# Side-chain swaps in a nanobody against a UPF0231 protein

The target was the UPF0231 protein in the hemN 3' region of Mannheimia haemolytica.

Target sequence: MEYQFTHSIHGVVAKCSMDHEAFARWLNAEITENPSQLAPIFAEIEKCRAAFPNHYECVFEGREYSLYFDYDEVMAKANNLDAAFDDEEMEEGFQFYNEESIAFCGLDDFEKFLKAYQHFVQTYH

Starting nanobody, numbered sequentially along the chain: EVQLLESGGGLVQPGGSLRLSCAASGFVFSLYAMSWVRQAPGKGPEWVSGINSDGSSTYYARSVEGRFTISRDNSKNTLYLQMNSLRAEDTAVYYCAKLFFIPSNRRRFYISHRGQGTLVTVSS

A model of the two together, with the target as the first chain:
């Protein structure tokens, strides 16, 4: 996962590489106005890491995007995006998602992303 | 980095058989449910089959049930699809897919990664 932070008239803006755009959209929508929300997220990262390889589920629901943690993986998803399938929908309406609505990365890469954001904000504001 | 590499596609006559393989790397394969999905030329993608993390439960689309068998070897980090009694309508690119599962009160699956696919052509 690659990322960049810049300043705009509306504050700090994150951009992520192709395949990971939903992480940037999550950060811009849910965190940039209230960076104190990062502390509980870092705490949950450590709990996921300590539980691995045992399952430890965590969800951070946002207004527009939500984070889901499972094992050593993180999903960022637009709240209005339907699941790919379930037991009753396995044969219906299946579509490959675009990277603006959903993205996945490893727990360590996600933590690096958040620490880079935090460092940028501290250094330049 | 998660990598999924499908192989075993090719040209086969109706009624024939093929076995697809998917080599997985960059993640702990035995923790994750896996799936096969396919996409015929000019059509949307279609779910084919799924298997839970230890291989104890398998699931099939109605169109392939009784003809296809999904399996996995967690010691080799490999997913398989045995396809028997192939029909022209099975012609598609077949993708190996890694699933992200939300186990709370929801039985929802999301495709976190897929490979480049392997082409299966069923033609006389």
């Amino acid at each position: 996962m690659e990322y960049q932070f810049t300043h705009s008239i509306h504050g700090v803006v994150a951009k992520c590489s192709m395949d990971h755009e939903a992480f940037a959209r999550w950060l811009n929508a849910e965190i940039t106005e209230n960076p104190s929300q990062l502390a509980p997220i870092f705490a949950e990262i450590e709990k996921c890491r300590a539980a691995f390889p045992n399952h430890y589920e965590c969800v951070f629901e946002g207004r527009e995007y939500s984070l889901y943690f499972d094992y050593d993986e993180v999903m960022a998803k637009a709240n209005n995006l339907d699941a790919a399938f379930d037991d009753e929908e396995m044969e219906e309406g299946f579509q490959f998602y675009n990277e603006e609505s959903i993205a996945f990365c490893g727990l360590d890469d996600f933590e690096k992303f958040l620490k880079a954001y935090q460092h940028f904000v501290q250094t330049y504001h | 980095e998660v990598q999924l590499l499908e192989s075993g596609g090719g040209l086969v006559q109706p009624g024939g058989s093929l076995r697809l393989s998917c080599a997985a790397s960059g993640f702990v394969f035995s923790l994750y449910a896996m799936s096969w999905v396919r996409q015929a030329p000019g059509k949307g993608p279609e779910w084919v089959s799924g298997i839970n993390s230890d291989g104890s439960s398998t699931y099939y689309a109605r169109s392939v049930e009784g003809r296809f068998t999904i399996s996995r070897d967690n010691s080799k980090n490999t997913l398989y699809l045995q396809m028997n009694s192939l029909r022209a309508e099975d012609t598609a690119v077949y993708y190996c897919a890694k699933l992200f599962f939300i186990p709370s009160n929801r039985r929802r699956f999301y495709i976190s990664h897929r490979g480049q696919g392997t082409l299966v052509t069923v033609s006389s």

All structures and changes in binding were predicted by computation, and none was checked by measurement.

1. The starting nanobody, the first reference, received the swaps Phe109→Pro/Ser112→Asp in CDR3. Phe109 had rested against target Phe85, and Ser112 against target Phe104. The predicted effect was strongly negative, and no reliable pose emerged. Proline may have distorted the loop, or aspartate may have placed a charge against a nonpolar ring.

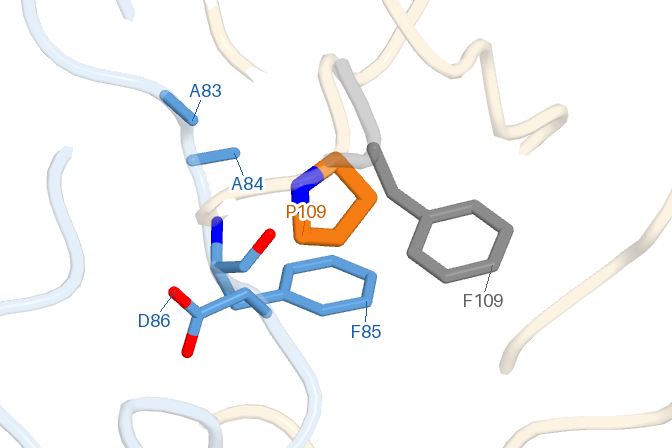
Phe109→Pro overlaid on the reference pose, with the old side chain gray, the new one orange and target Ala83, Ala84, Phe85 and Asp86 blue. Throughout, dashed lines are the polar contacts of just the one model drawn; some don't hold up in repeat predictions, and the text doesn't count them.

2. Ile111→Tyr changed a CDR3 residue that touched target Phe94. The predicted effect was neutral, so the reference stayed. Tyrosine kept that contact while others along the loop rearranged, suggesting room for a larger side chain but no reward for it.

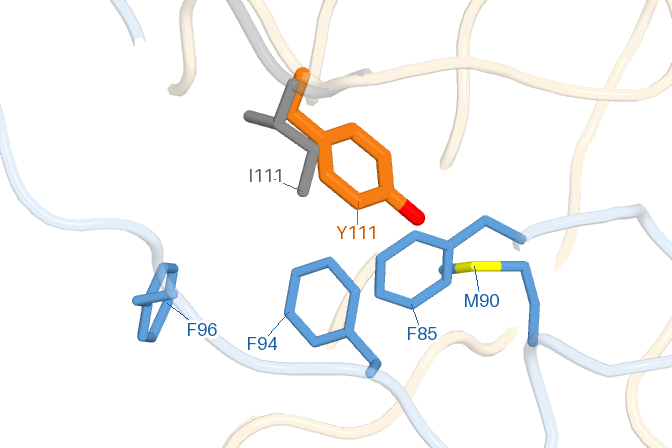
Ile111→Tyr with target Phe85, Met90, Phe94 and Phe96.

3. Ile102→Leu/Arg106→Pro altered CDR3, where binder Ile102 lay against target Tyr68 and Met75 and Arg106 had no lasting partner. Predicted binding hardly changed, and neither swap was kept. Leucine retained only Tyr68, and proline found no steady contact. Reaching Met75 from this position seemed dispensable.

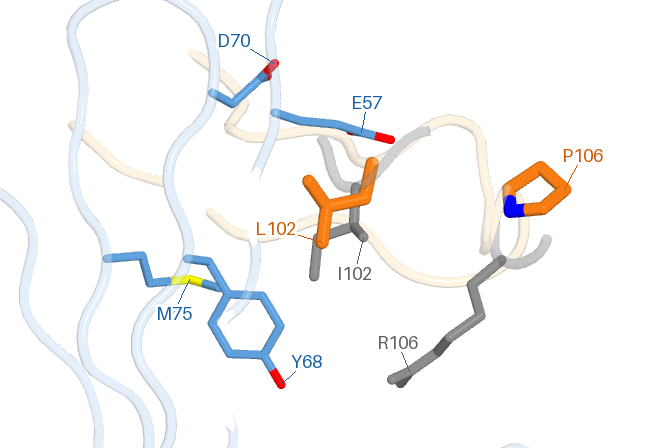
Ile102→Leu/Arg106→Pro with target Glu57, Tyr68, Asp70 and Met75.

4. Ile102→Leu/Arg108→Pro paired the same leucine with a swap at a CDR3 arginine that only grazed target Ala83, Phe85 and Asp86. With a neutral predicted effect, the mutant was set aside. Proline met target Phe85 and leucine again lost Met75, while binder Ser104 lost its hydrogen bond to target Glu57. Small gains and losses may have cancelled.

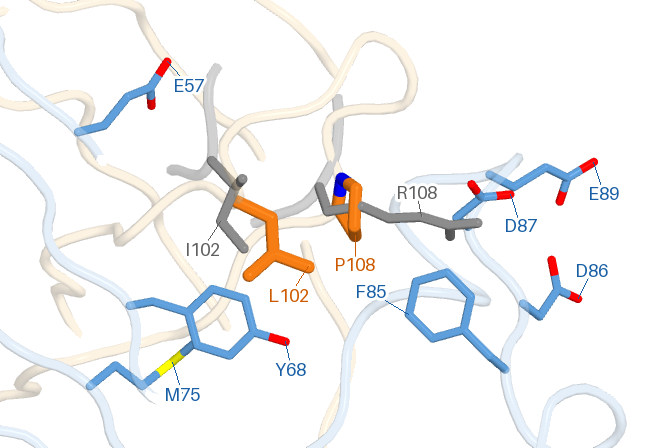
Ile102→Leu/Arg108→Pro with target residues including Tyr68, Met75, Phe85 and Asp86.

5. Leu31→Ile/Phe100→Ile involved two loops. Leu31 in CDR1 had touched target Phe52, Pro53 and Tyr71, while Phe100 in CDR3 sat among target Tyr68, Asp70, Glu73, Met75 and Phe104. The predicted effect was strongly negative, leaving no dependable pose. Isoleucine branches close to the backbone and might have fitted either site poorly.

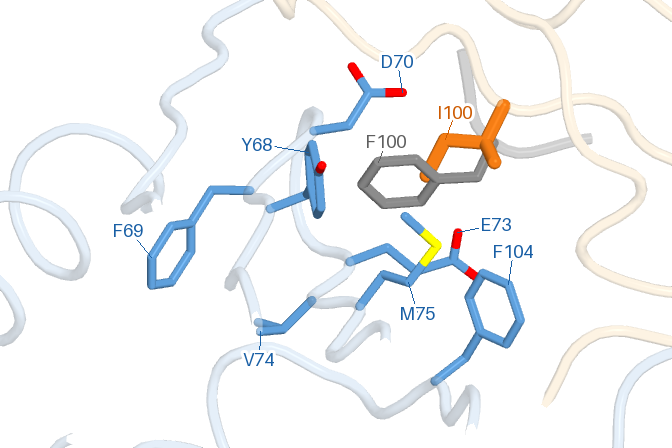
Phe100→Ile with target residues including Tyr68, Met75 and Phe104.

6. Val28→Ile enlarged a CDR1 residue beside target Phe52. The predicted effect was negligible, and valine stayed. Isoleucine touched the same ring, so its extra carbon apparently added little.

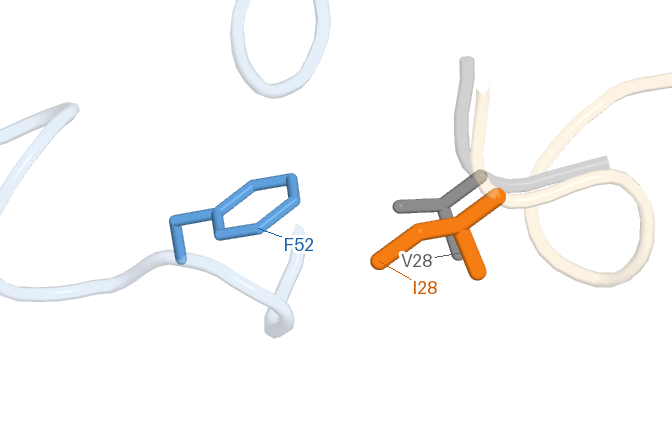
Val28→Ile beside target Phe52.

7. Phe100→Ile, now alone, replaced the ring that lay among target Tyr68, Met75 and Phe104. Its predicted effect was strongly negative, and the nanobody could not be placed with confidence. This swap was therefore sufficient to account for mutant 5. A short aliphatic side chain probably could not cover the strand surface that the broad ring had spanned.

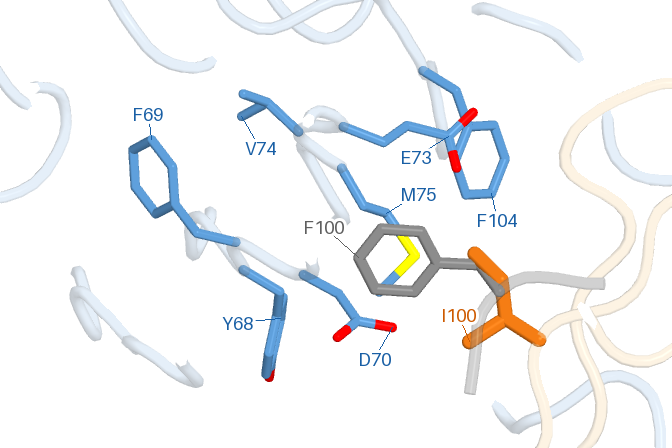
Phe100→Ile overlaid on the reference pose, near target Tyr68, Asp70, Glu73, Met75 and Phe104.

8. Lys98→His replaced a residue at the base of CDR3 that formed a salt bridge with target Glu73. A large negative effect was predicted, with no trustworthy pose. Histidine is shorter than lysine and mostly uncharged, so it probably could not sustain the bridge.

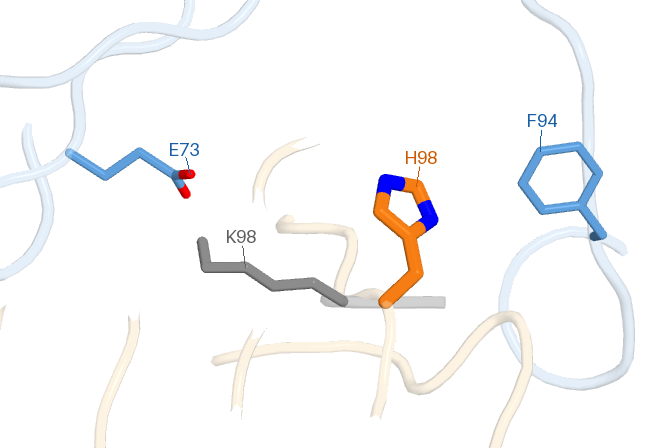
Lys98→His with target Glu73 and Phe94.

9. Tyr32→Lys/Phe109→Tyr combined swaps in CDR1 and CDR3. Tyr32 had touched target Tyr71 and hydrogen-bonded to Asp72, while Phe109 leaned on target Phe85. The predicted effect was positive, and this mutant became the reference. Lys32 formed a salt bridge with target Glu73. Tyr109 lay along target Phe85, Asp86 and Asp87, pairing backbones with Phe85 and hydrogen-bonding to Asp87. Both swaps plausibly suited their acidic surroundings, but neither was tested alone.

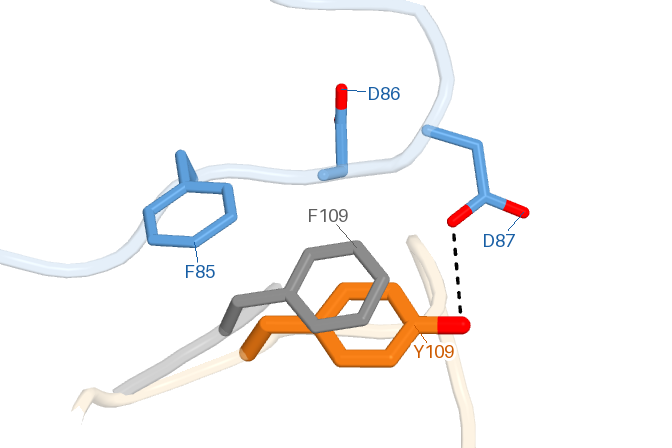
Phe109→Tyr with target Phe85, Asp86 and Asp87.

10. Phe100→Tyr added a hydroxyl to the ring seated against target Tyr68, Phe69, Asp70, Glu73, Met75 and Phe104. Here the predicted effect was negative. Tyrosine kept most of the packing and hydrogen-bonded to the backbone of Tyr68 and Asp70, so the contacts did not readily explain the result. Stripping water from the hydroxyl may have cost more than those bonds returned.

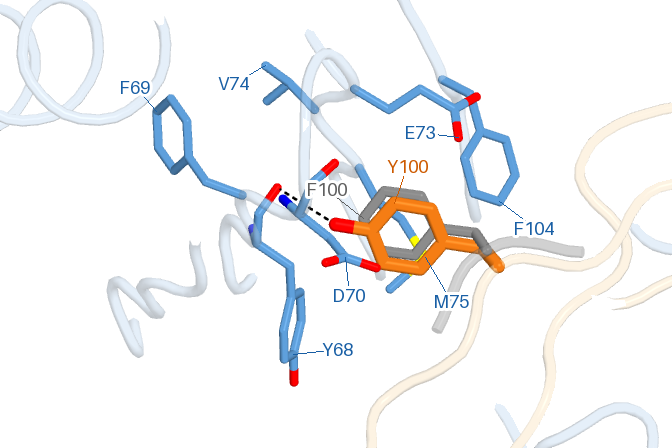
Phe100→Tyr with target residues including Tyr68, Phe69 and Asp70.

11. Phe100→Ile was made again, at the same patch around target Tyr68 and Met75, in the reference carrying Lys32 and Tyr109. The predicted effect remained strongly negative, with no credible pose. The contacts gained elsewhere apparently could not make up for the ring.

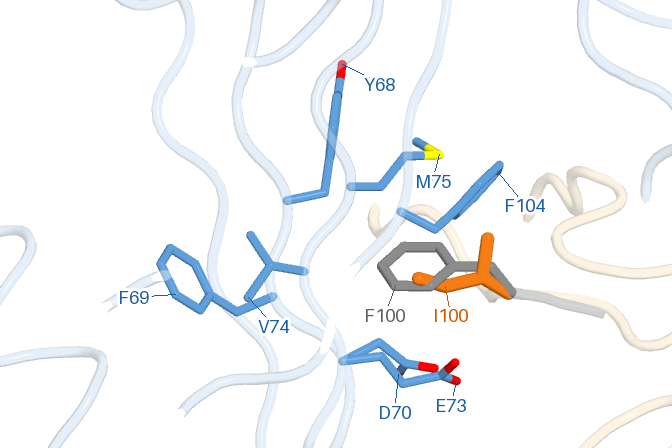
Phe100→Ile with target residues including Tyr68, Glu73, Met75 and Phe104.

12. Tyr110→Glu changed a CDR3 residue that contacted the target's Met75, Lys77, Ala84, Tyr97, Ile102 and Phe104. A positive effect was predicted, making this the new reference. Glutamate lost Tyr97 but kept the other neighbours and formed a salt bridge with Lys77. Binder Arg106 also paired with target Asp86. The glutamate's carbon chain probably preserved enough packing while its charge complemented the lysine.

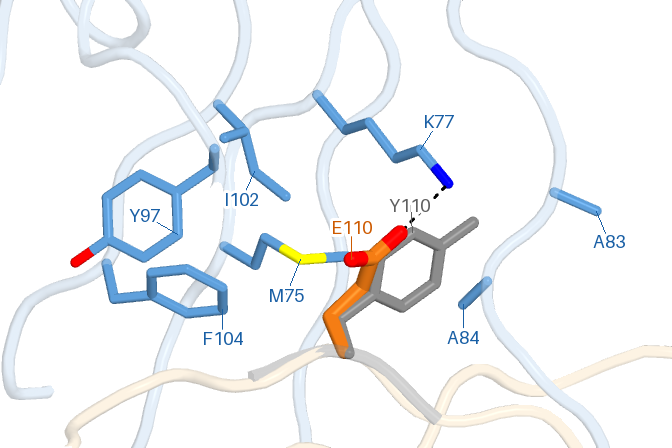
Tyr110→Glu with target residues including Met75, Lys77, Tyr97 and Phe104.

13. Ser112→Leu enlarged the CDR3 residue next to target Phe104. The predicted effect was sharply negative, and no convincing complex was obtained. The space may have been too tight for leucine, which would also fit the result with aspartate in mutant 1.

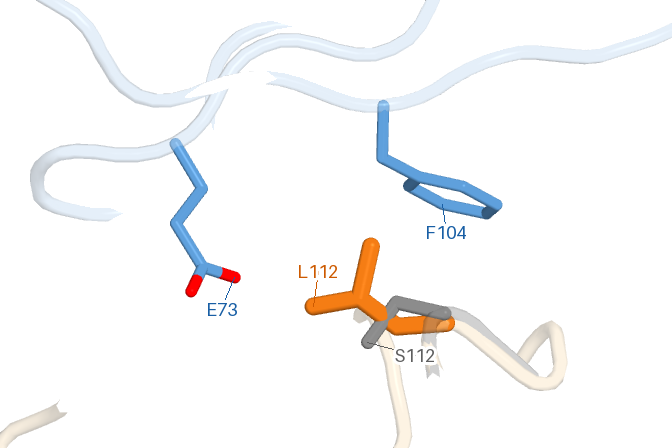
Ser112→Leu with target Glu73 and Phe104.

14. Arg107→His/Tyr109→Asn altered two CDR3 residues facing a target loop. Arg107 had formed a salt bridge with target Asp87, and Tyr109 had packed and paired backbones with target Phe85. Together the swaps had a negative predicted effect. Histidine merely brushed target Met90, and asparagine target Phe94. Losing the charge, the ring or both probably loosened the hold on this loop.

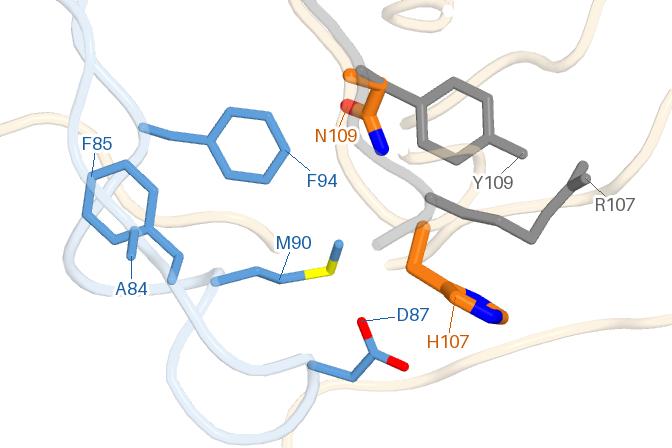
Arg107→His/Tyr109→Asn with target Ala84, Phe85, Asp87, Met90 and Phe94.

15. Lys32→Tyr/Ser104→Gly restored the CDR1 tyrosine and trimmed a CDR3 serine that had no steady partner. In the reference, Lys32 formed salt bridges with target Asp70 and Glu73 and touched Tyr71. The predicted effect was neutral, and the reference was retained. Tyrosine resumed its contacts with target Tyr71 and Asp72. This hinted that Tyr109 had mattered more in mutant 9, although the accompanying glycine left that uncertain.

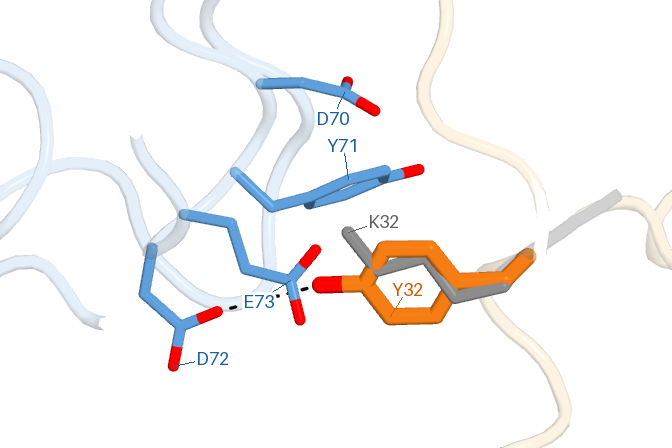
Lys32→Tyr with target Asp70, Tyr71, Asp72 and Glu73.

16. Phe101→Gly changed a CDR3 residue whose ring lay against target His55 and Glu57 and whose backbone hydrogen-bonded to target Asp70. The predicted effect was positive, and the mutant took over as reference. The backbone bond survived and binder Pro103 reached target Val59, though the salt bridges from Lys32 to target Asp70 and from Arg107 to target Asp87 were lost. Contacts alone did not explain the gain, but glycine may have let the loop settle with less strain.

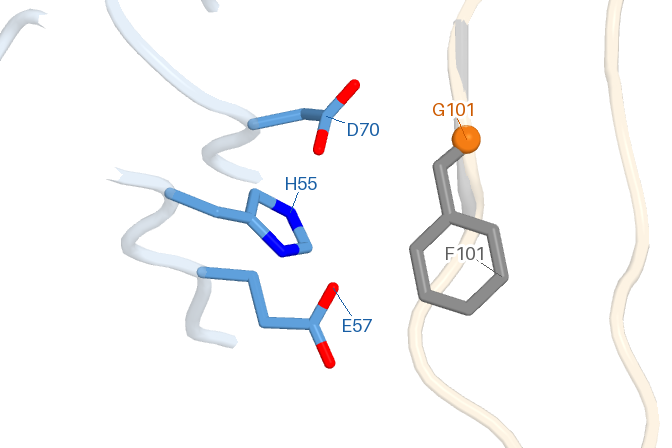
Phe101→Gly with target His55, Glu57 and Asp70.

17. Leu99→Asn put an amide at the CDR3 position where leucine had touched target Phe85. A strongly negative effect was predicted. The pose shifted, asparagine only skimmed target Glu73, and binder Ile102 and Pro103 lost contacts with the target's strands. Leucine's nonpolar packing had probably helped to position the whole loop.

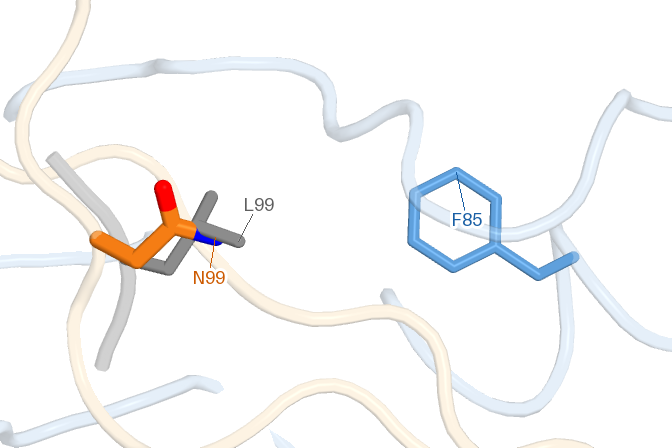
Leu99→Asn with target Phe85.

18. Ile102→Phe introduced a ring where the binder's isoleucine met target Tyr68 and Met75. The predicted effect was strongly negative. Phenylalanine kept only Tyr68, the nanobody moved, and Gly101 lost its backbone bond to target Asp70. Since leucine had given up Met75 without penalty, the ring's bulk was the likelier cause.

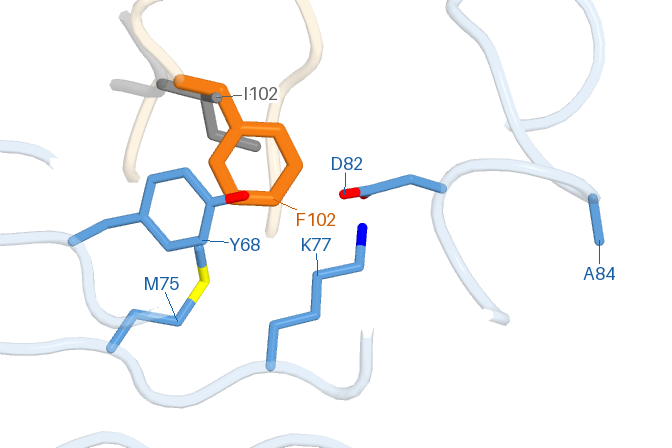
Binder Ile102→Phe with target Tyr68, Met75, Lys77, Asp82 and Ala84.

The best design overall was mutant 16, carrying Tyr32→Lys/Phe101→Gly/Phe109→Tyr/Tyr110→Glu. Relative to the start, the predicted effect was strongly positive, and the interface was modelled with moderate confidence.

Final sequence: EVQLLESGGGLVQPGGSLRLSCAASGFVFSLKAMSWVRQAPGKGPEWVSGINSDGSSTYYARSVEGRFTISRDNSKNTLYLQMNSLRAEDTAVYYCAKLFGIPSNRRRYEISHRGQGTLVTVSS

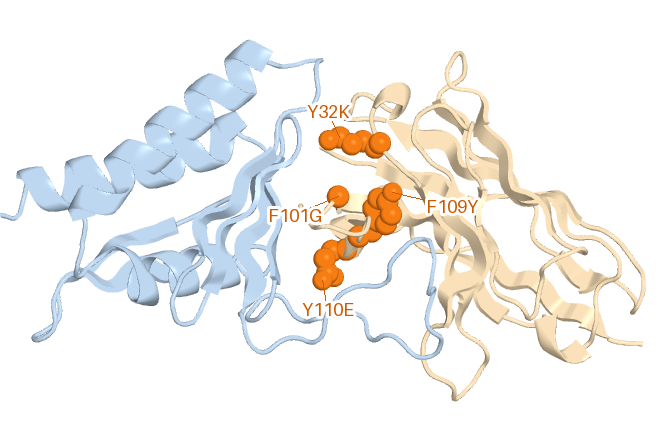
The whole final complex, with the target pale blue, the binder pale orange and side chains that differ from the start as orange spheres.

Against this target, the predictions favored an interface carried mainly by CDR3. On the target's strands, they favored binder Phe100 against Tyr68, Met75 and Phe104, supported by matched charges: Lys98 for target Glu73 and Glu110 for target Lys77. At target Phe85, they favored nonpolar Leu99 and an aromatic residue at binder position 109, probably best as tyrosine. Framework Val37, Pro45 and Trp47 covered the nonpolar loop around target Phe94 but were never varied.

Elsewhere on the binder, the predictions favored glycine at 101, a medium-sized aliphatic residue at 102 and the small serine at 112, while positions 28, 32 and 111 appeared more tolerant. They argued against replacing Phe100, even with tyrosine, removing the charge at 98, making 99 polar, adding bulk at 102 or 112, or giving up Arg107 and Tyr109 together.